# Side-chain changes in a minibinder against D-aminoacyl-tRNA deacylase

The target is a gammaproteobacterial D-aminoacyl-tRNA deacylase, an enzyme that removes D-amino acids from mischarged tRNAs. Its site comprises an exposed strand edge, an adjoining, largely hydrophobic sheet face, and nearby loops.

Target sequence: MIALIQRVTQAKVAVDSQTIGEIEQGLLVFLGVEKEDDQQKAQRLCEKVVGYRVFSDENGKMNLNVQQANGSLLVISQFTLAADTQKGLRPGFSRGAEPQKADELYRYFVEQCRATGVKTEMGQFAADMKVSLTNDGPVTFWLQI

Starting binder, 94 residues: EEEEEEEAEAKGVIALVLLALESARPTGGTATIQIDAPGVKALAKLPSAKVDPKTGTVTITNPSERDIERVYRELSKVIGREPLRLISLDFVIQ

This is the structural model for those sequences.
């Protein structure tokens, strides 16, 4: 399971010109669900994302995770994310999961994020989504379980 | 630990740009990418890319599969030589 995370000052997702998820400071998370994924991998990836120390403390050091920084999560499902990057060339496929499994694990991942107490916004699975983001510094990471 | 973070960051910027470009393909859609000068130089090599010199944003409409492969190669050359910093991104997921 793949999480492409960016530290953002704002991000939003819109469907049919209606904003359905929006955050200010936090992490924008593109979630890629792979064929061999399960709930245990989703939970481990959630722990890795929520625990990832990319927010500055009082001394300007990246010692805080999103929860400690009182940031939010915006989680967007993206099937093609699983296809793209593993070898530094255009990838041979690690193919994404079937749509039903991808939707179920996406919803489960969001539920795990919410269970931590972090405010978690989400997109709409399989919708035409307009995504906009403003990165907060050069903080973009690919996390994988 | 430092090595793991650097590798994840390098993959992340490239993966995000490729994600936006792949999303633009199915419908002749557009990705708008604000990125630093090394990234602009790489993206500007595409025939479909329009650079706004006032803002340094790159707008790419309906990139071919070969265009996406070229962007991957050009951005990969930048990683490890210069910082690659994505500033903002607007695109459509379908």
């Amino acid at each position: 399971m793949i999480a492409l995370i960016q530290r953002v000052t704002q991000a939003k997702v819109a469907v049919d010109s209606q904003t359905i998820g929006e955050i200010e400071q936090g992490l924008l998370v593109f979630l890629g669900v792979e064929k061999e994924d399960d709930q245990q991998k989703a939970q481990r990836l959630c722990e890795k994302v929520v625990g990832y120390r990319v927010f500055s403390d009082e001394n300007g050091k990246m010692n805080l995770n999103v929860q400690q920084a009182n940031g939010s999560l915006l989680v967007i499902s993206q099937f093609t994310l699983a296809a793209d990057t593993q070898k530094g060339l255009r990838p041979g496929f690690s193919r994404g999961a079937e749509p039903q499994k991808a939707d179920e694990l996406y919803r489960y991942f969001v539920e795990q994020c919410r269970a931590t107490g972090v405010k978690t916004e989400m997109g709409q699975f399989a919708a035409d989504m307009k995504v906009s983001l403003t990165n907060d510094g050069p903080v973009t990471f690919w996390l994988q379980i | 630990e430092e090595e793991e973070e650097e590798e994840a960051e390098a993959k992340g910027v490239i993966a995000l740009v490729l994600l936006a470009l792949e999303s633009a393909r199915p419908t002749g859609g557009t990705a708008t990418i604000q990125i630093d000068a090394p990234g602009v130089k790489a993206l500007a090599k595409l025939p479909s890319a329009k650079v706004d010199p006032k803002t340094g944003t790159v707008t790419i409409t309906n990139p071919s599969e070969r265009d996406i492969e070229r962007v991957y190669r050009e951005l990969s050359k930048v990683i490890g030589r210069e910082p690659l910093r994505l500033i903002s991104l607007d695109f459509v997921i379908q």

Initially, binder strand 4 pairs with the backbone of target Met129, Val131, Leu133 and Asn135, while binder helix 1 lies against target Leu4, Gln6, Phe30 and Gln78. Each step modifies the reference, meaning the best design so far. All structures and binding effects are computed, and none has been tested experimentally.

## Step 1: p.Tyr72Asp + p.Ile93Tyr

The pair p.Tyr72Asp + p.Ile93Tyr is predicted to diminish binding and is dropped. In the reference, binder Tyr72 grazes target Lys87, and binder Ile93 nestles among target Phe30, Gln78, Met129 and Val131. The variant cannot be placed reliably. Tyrosine may be too bulky at position 93, but neither change is isolated.

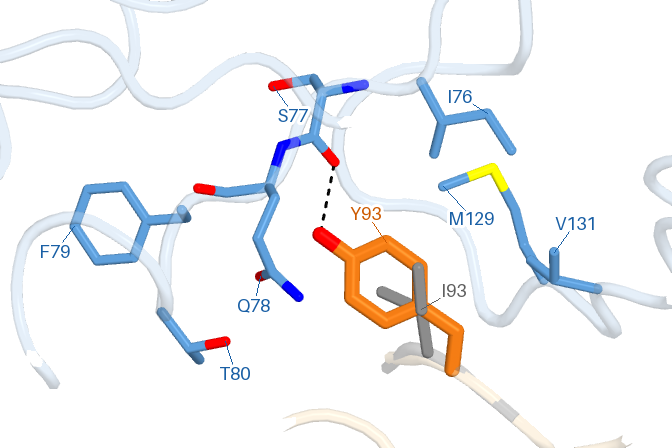
Change p.Ile93Tyr, with the old side chain gray, the new one orange, and target residues including Gln78, Met129 and Val131 blue. The close-ups each come from a single predicted structure, whose polar contacts are dashed; the text counts only contacts that most of the models share.

## Step 2: p.Ser23Asn

With p.Ser23Asn, predicted binding is essentially unchanged, so serine stays. The longer amide turns a marginal contact between binder helix 1 and target Gln78 into a hydrogen bond, and binder Leu19 reaches target Thr80. The new bond may merely replace one with water.

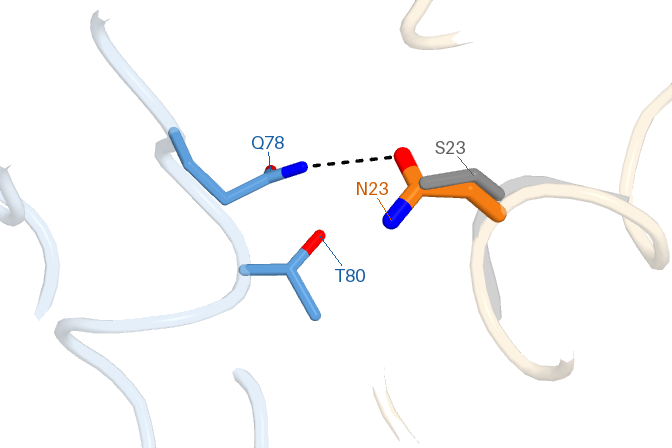
Change p.Ser23Asn beside target Gln78 and Thr80.

## Step 3: p.Glu69Gln + p.Leu89Gly

Combining p.Glu69Gln + p.Leu89Gly leaves predicted binding about level, and neither is kept. Binder helix 3 loses its salt bridge to target Arg90. In strand 4, binder Gly89 retains the backbone bond to target Leu133 but has no side chain to lay against it. Binder Phe91 shifts its packing from target Val131 to Leu133, which may compensate.

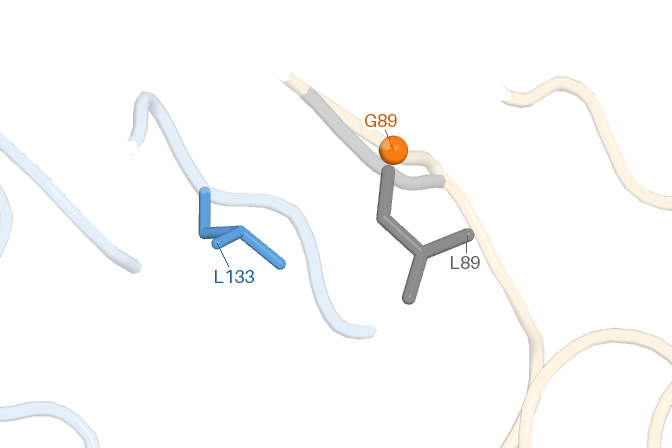
Change p.Leu89Gly next to target Leu133.

## Step 4: p.Glu5Lys

The charge reversal p.Glu5Lys is predicted to boost binding and enters the reference. Binder Glu5, early in helix 1, only brushes target Phe141, and the lysine finds no stable partner. Farther along the helix, binder Leu18 gains contact with target Arg90. These contacts do not clearly explain the gain.

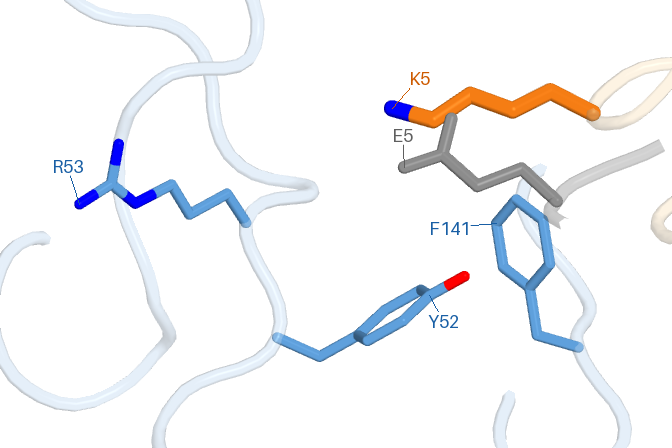
Change p.Glu5Lys with target Tyr52, Arg53 and Phe141.

## Step 5: p.Gly12Ala

A boost in binding is predicted for p.Gly12Ala, which is carried forward. Binder Gly12 scarcely reaches target Leu4 and Thr140, whereas alanine rests against target Thr140, Phe141 and Trp142. Binder Lys5 now also meets target Phe141. The added methyl plausibly fills a small gap, and alanine's helical preference may steady helix 1.

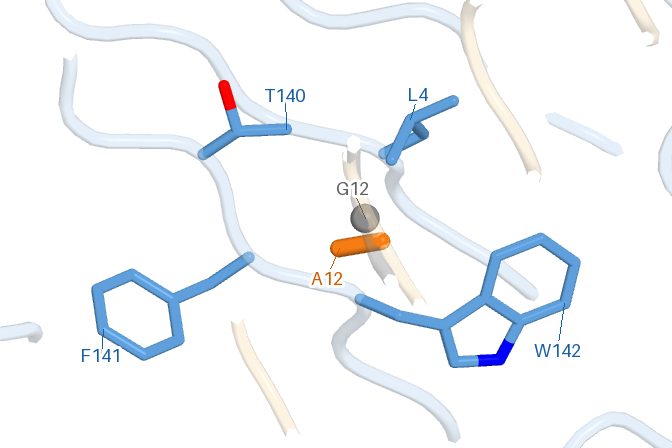
Change p.Gly12Ala among target Leu4, Thr140, Phe141 and Trp142.

## Step 6: p.Ile87Leu + p.Ile93Ala

Together, p.Ile87Leu + p.Ile93Ala are predicted to boost binding, and both are retained. These strand 4 positions keep their backbone bonds to target Asn135 and Met129, respectively, although binder Ala93 gives up isoleucine's packing against target Gln78, Met129 and Val131. A smaller residue might let the strand settle more easily, but the contacts offer no clear cause, and neither change can be credited alone.

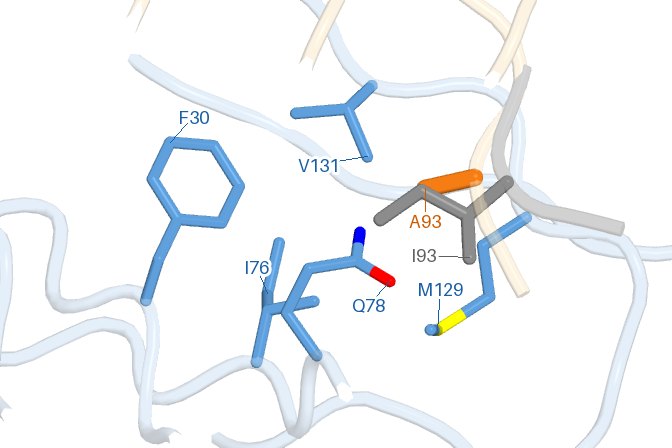
Change p.Ile93Ala near target Phe30, Gln78, Met129 and Val131.

## Step 7: p.Asp90Glu + p.Val92Asp

Predicted binding gets a boost from p.Asp90Glu + p.Val92Asp, and this variant becomes the reference. In strand 4, binder Glu90 preserves aspartate's contact with target Ser132 and extends to Lys130. Binder Asp92 exchanges valine's contact with target Asp128 for a salt bridge to the same lysine. Binder Gln94 also gains a backbone hydrogen bond to target Gln78. Charge complementarity probably helps, though the two contributions are not separated.

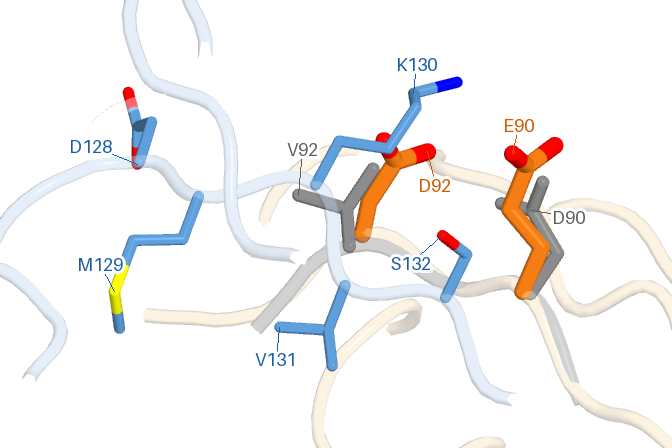
Changes p.Asp90Glu + p.Val92Asp along target Asp128 to Ser132, including Lys130.

## Step 8: p.Leu86Glu

The change p.Leu86Glu is predicted to diminish binding sharply and is discarded. In the loop before strand 4, binder Leu86 makes a backbone hydrogen bond to target Asn135. Glutamate loses it and only skims target Pro138, which binder Arg85 no longer contacts. Because the lost bond involves backbone, the side chain may act by reshaping the loop.

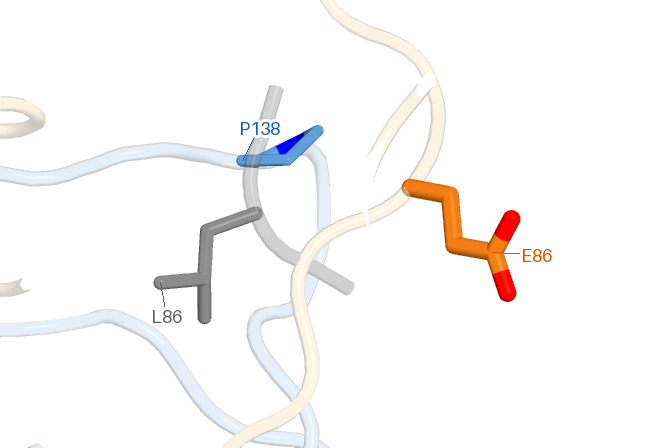
Change p.Leu86Glu near target Pro138, with the old binder superimposed on the new pose.

## Step 9: p.Phe91Pro

Introducing p.Phe91Pro greatly diminishes predicted binding, so the reference stands. Binder Phe91, in strand 4, lies against target Phe30 and Val131 and pairs with the latter's backbone. The variant yields no dependable binding geometry. Proline lacks both the aromatic ring and a backbone amide hydrogen, so it probably disrupts packing and strand pairing together.

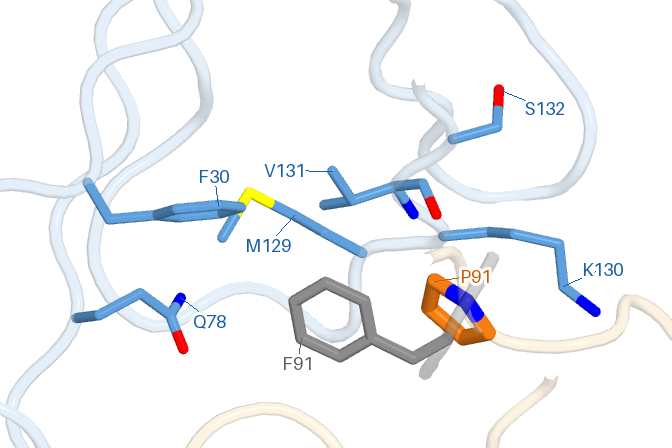
Change p.Phe91Pro, overlaid on the earlier design's pose, with target residues including Phe30 and Val131.

## Step 10: p.Leu86His

For p.Leu86His, the prediction is diminished binding, and leucine remains. Like glutamate, histidine forfeits the backbone bond to target Asn135, while binder Val13 and Arg85 lose target Thr140 and Pro138, respectively. New contacts from binder Leu84 and Leu87 apparently do not compensate. The similar response to two polar replacements suggests that leucine supports the loop's shape.

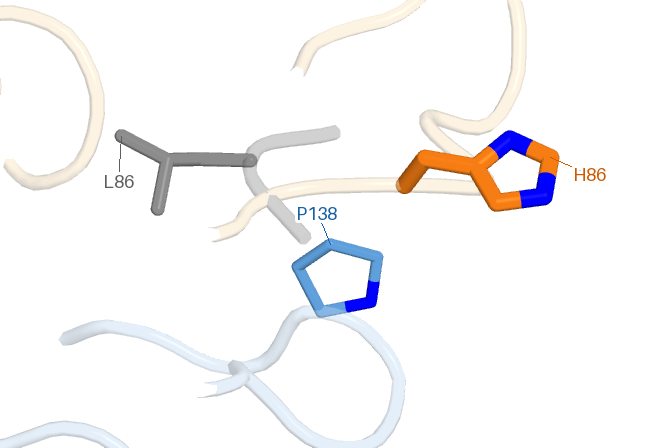
Change p.Leu86His beside target Pro138, with the old binder aligned to the new pose.

## Step 11: p.Leu16Phe + p.Leu19Met

The double change p.Leu16Phe + p.Leu19Met is predicted to diminish binding substantially and is not adopted. Binder position 16 trades target Leu4 for Leu133, while position 19 leaves target Gln78 and Leu81 for Leu4. Binder Glu9 also loses its hydrogen bond to the backbone of target Thr140. Helix 1 appears to sit differently, although this pair alone cannot show which change is responsible.

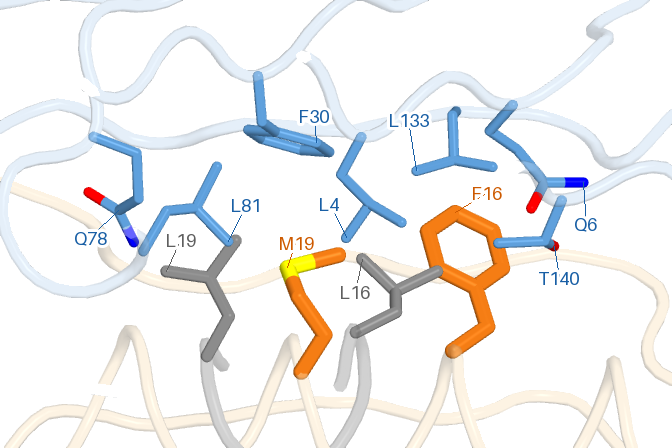
Changes p.Leu16Phe + p.Leu19Met with target Leu4, Phe30, Gln78, Leu81 and Leu133.

## Step 12: p.Leu19Arg + p.Glu22Val

Binding is predicted to diminish steeply with p.Leu19Arg + p.Glu22Val, and both helix 1 changes are set aside. Binder Arg19 keeps leucine's target partners Phe30, Gln78 and Leu81, while position 22 moves from target Thr80 to Phe93. Binder Ser23 and Gln94 lose hydrogen bonds to target Gln78. Burying a charge among mostly nonpolar groups may be costly, but valine could also contribute.

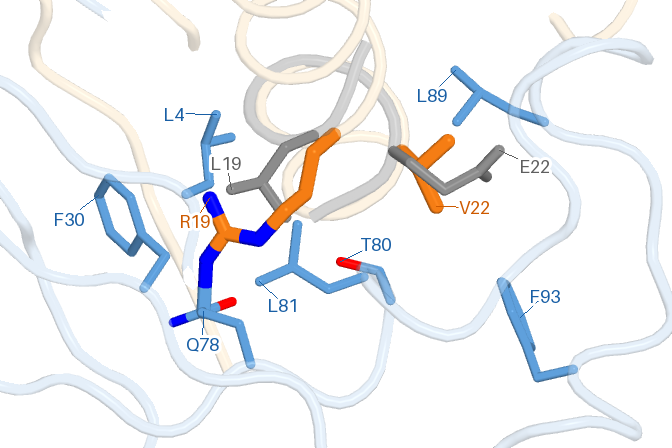
Changes p.Leu19Arg + p.Glu22Val near target Phe30, Gln78, Thr80, Leu81 and Phe93.

## Step 13: p.Glu9Trp + p.Leu19Tyr

The aromatic pair p.Glu9Trp + p.Leu19Tyr is predicted to diminish binding markedly, leaving the reference as it is. Binder Trp9 contacts target Gly137 and Pro138, abandoning glutamate's bond to the Thr140 backbone. Binder Tyr19 adds a hydrogen bond to target Gln78, yet binder Ala12, Val13 and Leu16 all shed contacts. Either large ring could be displacing helix 1.

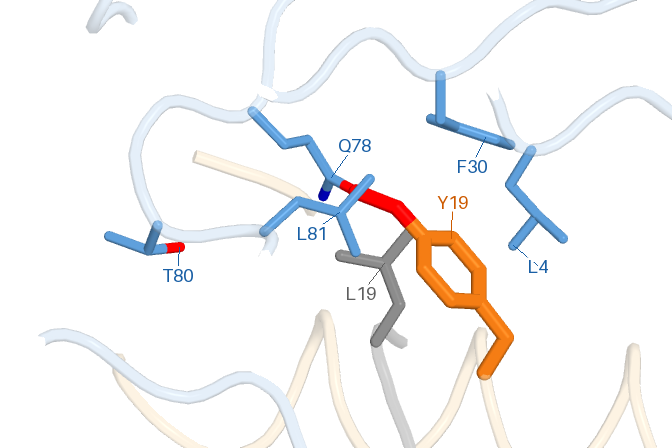
Change p.Leu19Tyr among target Leu4, Phe30, Gln78, Thr80 and Leu81.

## Step 14: p.Leu19Lys

On its own, p.Leu19Lys strongly diminishes predicted binding and is rejected. Binder Lys19 still touches target Gln78 and Leu81 but swaps Phe30 for Phe79, and binder Glu22 loses target Thr80. This single change supports the inference that positive charge suits this largely hydrophobic patch poorly.

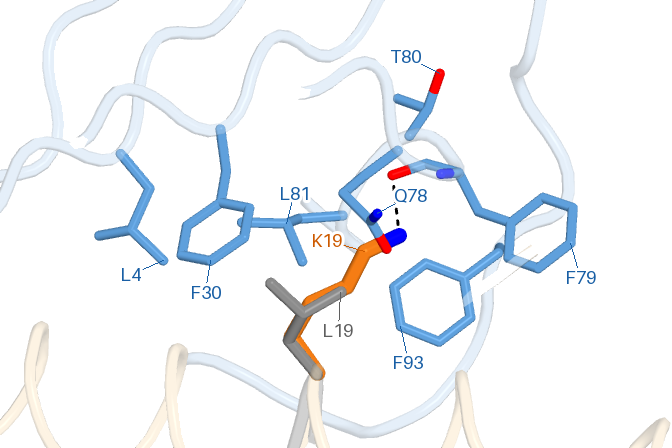
Change p.Leu19Lys with target Phe30, Gln78, Phe79 and Leu81.

## Step 15: p.Tyr72Glu

Little effect on binding is predicted for p.Tyr72Glu, which is not carried forward. Binder Tyr72, in helix 3, lightly touches target Lys87 and Gly88, whereas glutamate hydrogen-bonds to the backbone of target Leu89 and Arg90. Binder helix 1 gains contacts with that loop, but its Glu22 leaves target Thr80. The cost of ordering an exposed loop may offset the gains.

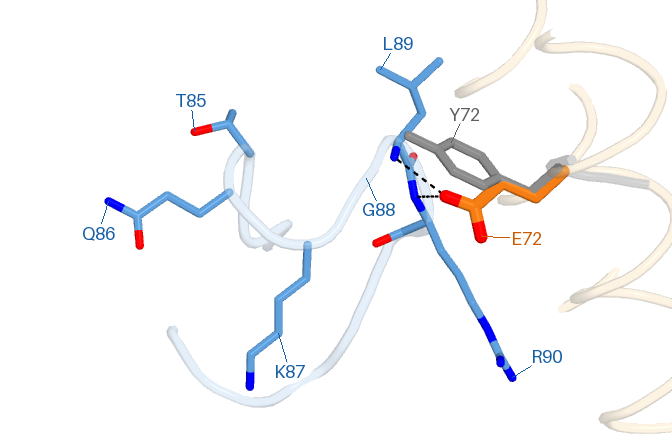
Change p.Tyr72Glu alongside target Thr85 to Arg90.

## Step 16: p.Leu19Met

Made alone, p.Leu19Met is predicted to boost binding and is kept. Binder Met19 retains leucine's contacts with target Phe30, Gln78 and Leu81, and binder Ala93 now rests against target Met129. A flexible, uncharged chain may fit this patch more closely. The result also implicates p.Leu16Phe, alone or in combination with methionine, in the loss at step 11.

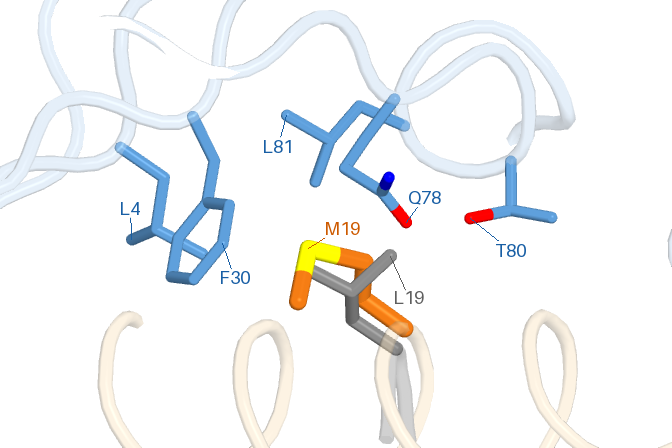
Change p.Leu19Met beside target Leu4, Phe30, Gln78, Thr80 and Leu81.

## The resulting design

The best design overall carries p.Glu5Lys + p.Gly12Ala + p.Leu19Met + p.Ile87Leu + p.Asp90Glu + p.Val92Asp + p.Ile93Ala. It is predicted to bind far better than the starting design, and its interface is modeled with confidence.

Final sequence: EEEEKEEAEAKAVIALVLMALESARPTGGTATIQIDAPGVKALAKLPSAKVDPKTGTVTITNPSERDIERVYRELSKVIGREPLRLLSLEFDAQ

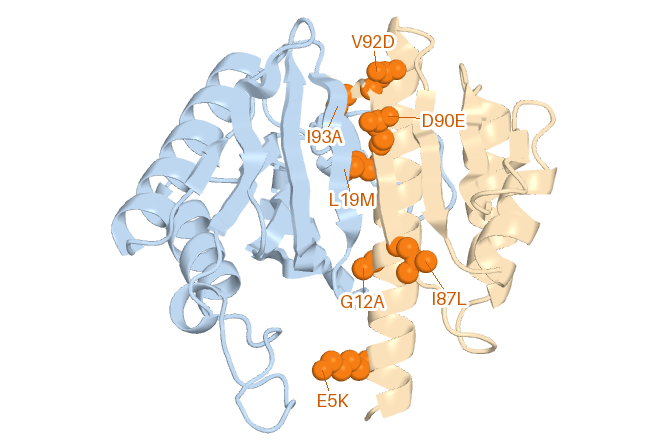
The final complex, with the target pale blue, the binder pale orange, and side chains that differ from the start as orange spheres.

## What the predictions favor

The predictions favor a binder strand, spanning positions 87 to 93, that pairs with the target edge from Met129 to Asn135. Binder Phe91 supplies aromatic packing on target Phe30, and Leu86 appears to shape the preceding loop. Acidic side chains at binder positions 90 and 92, facing target Lys130, are favored as a pair, as are binder Leu87 and a small Ala93.

On binder helix 1, the preferred residues are alanine at 12 against target Thr140 and Phe141, leucine at 16 and flexible, nonpolar methionine at 19 over target Phe30, and, for less clear reasons, lysine at 5. The models argue against proline at binder position 91, polar replacements at 86 and positive charge at 19. Large aromatics at 9, 16, 19 and 93 are suspect, though tested only in pairs. Added hydrogen bonds from binder positions 23 and 72 bring no clear predicted benefit, so the priorities are intact strand pairing and a closely fitted helix face.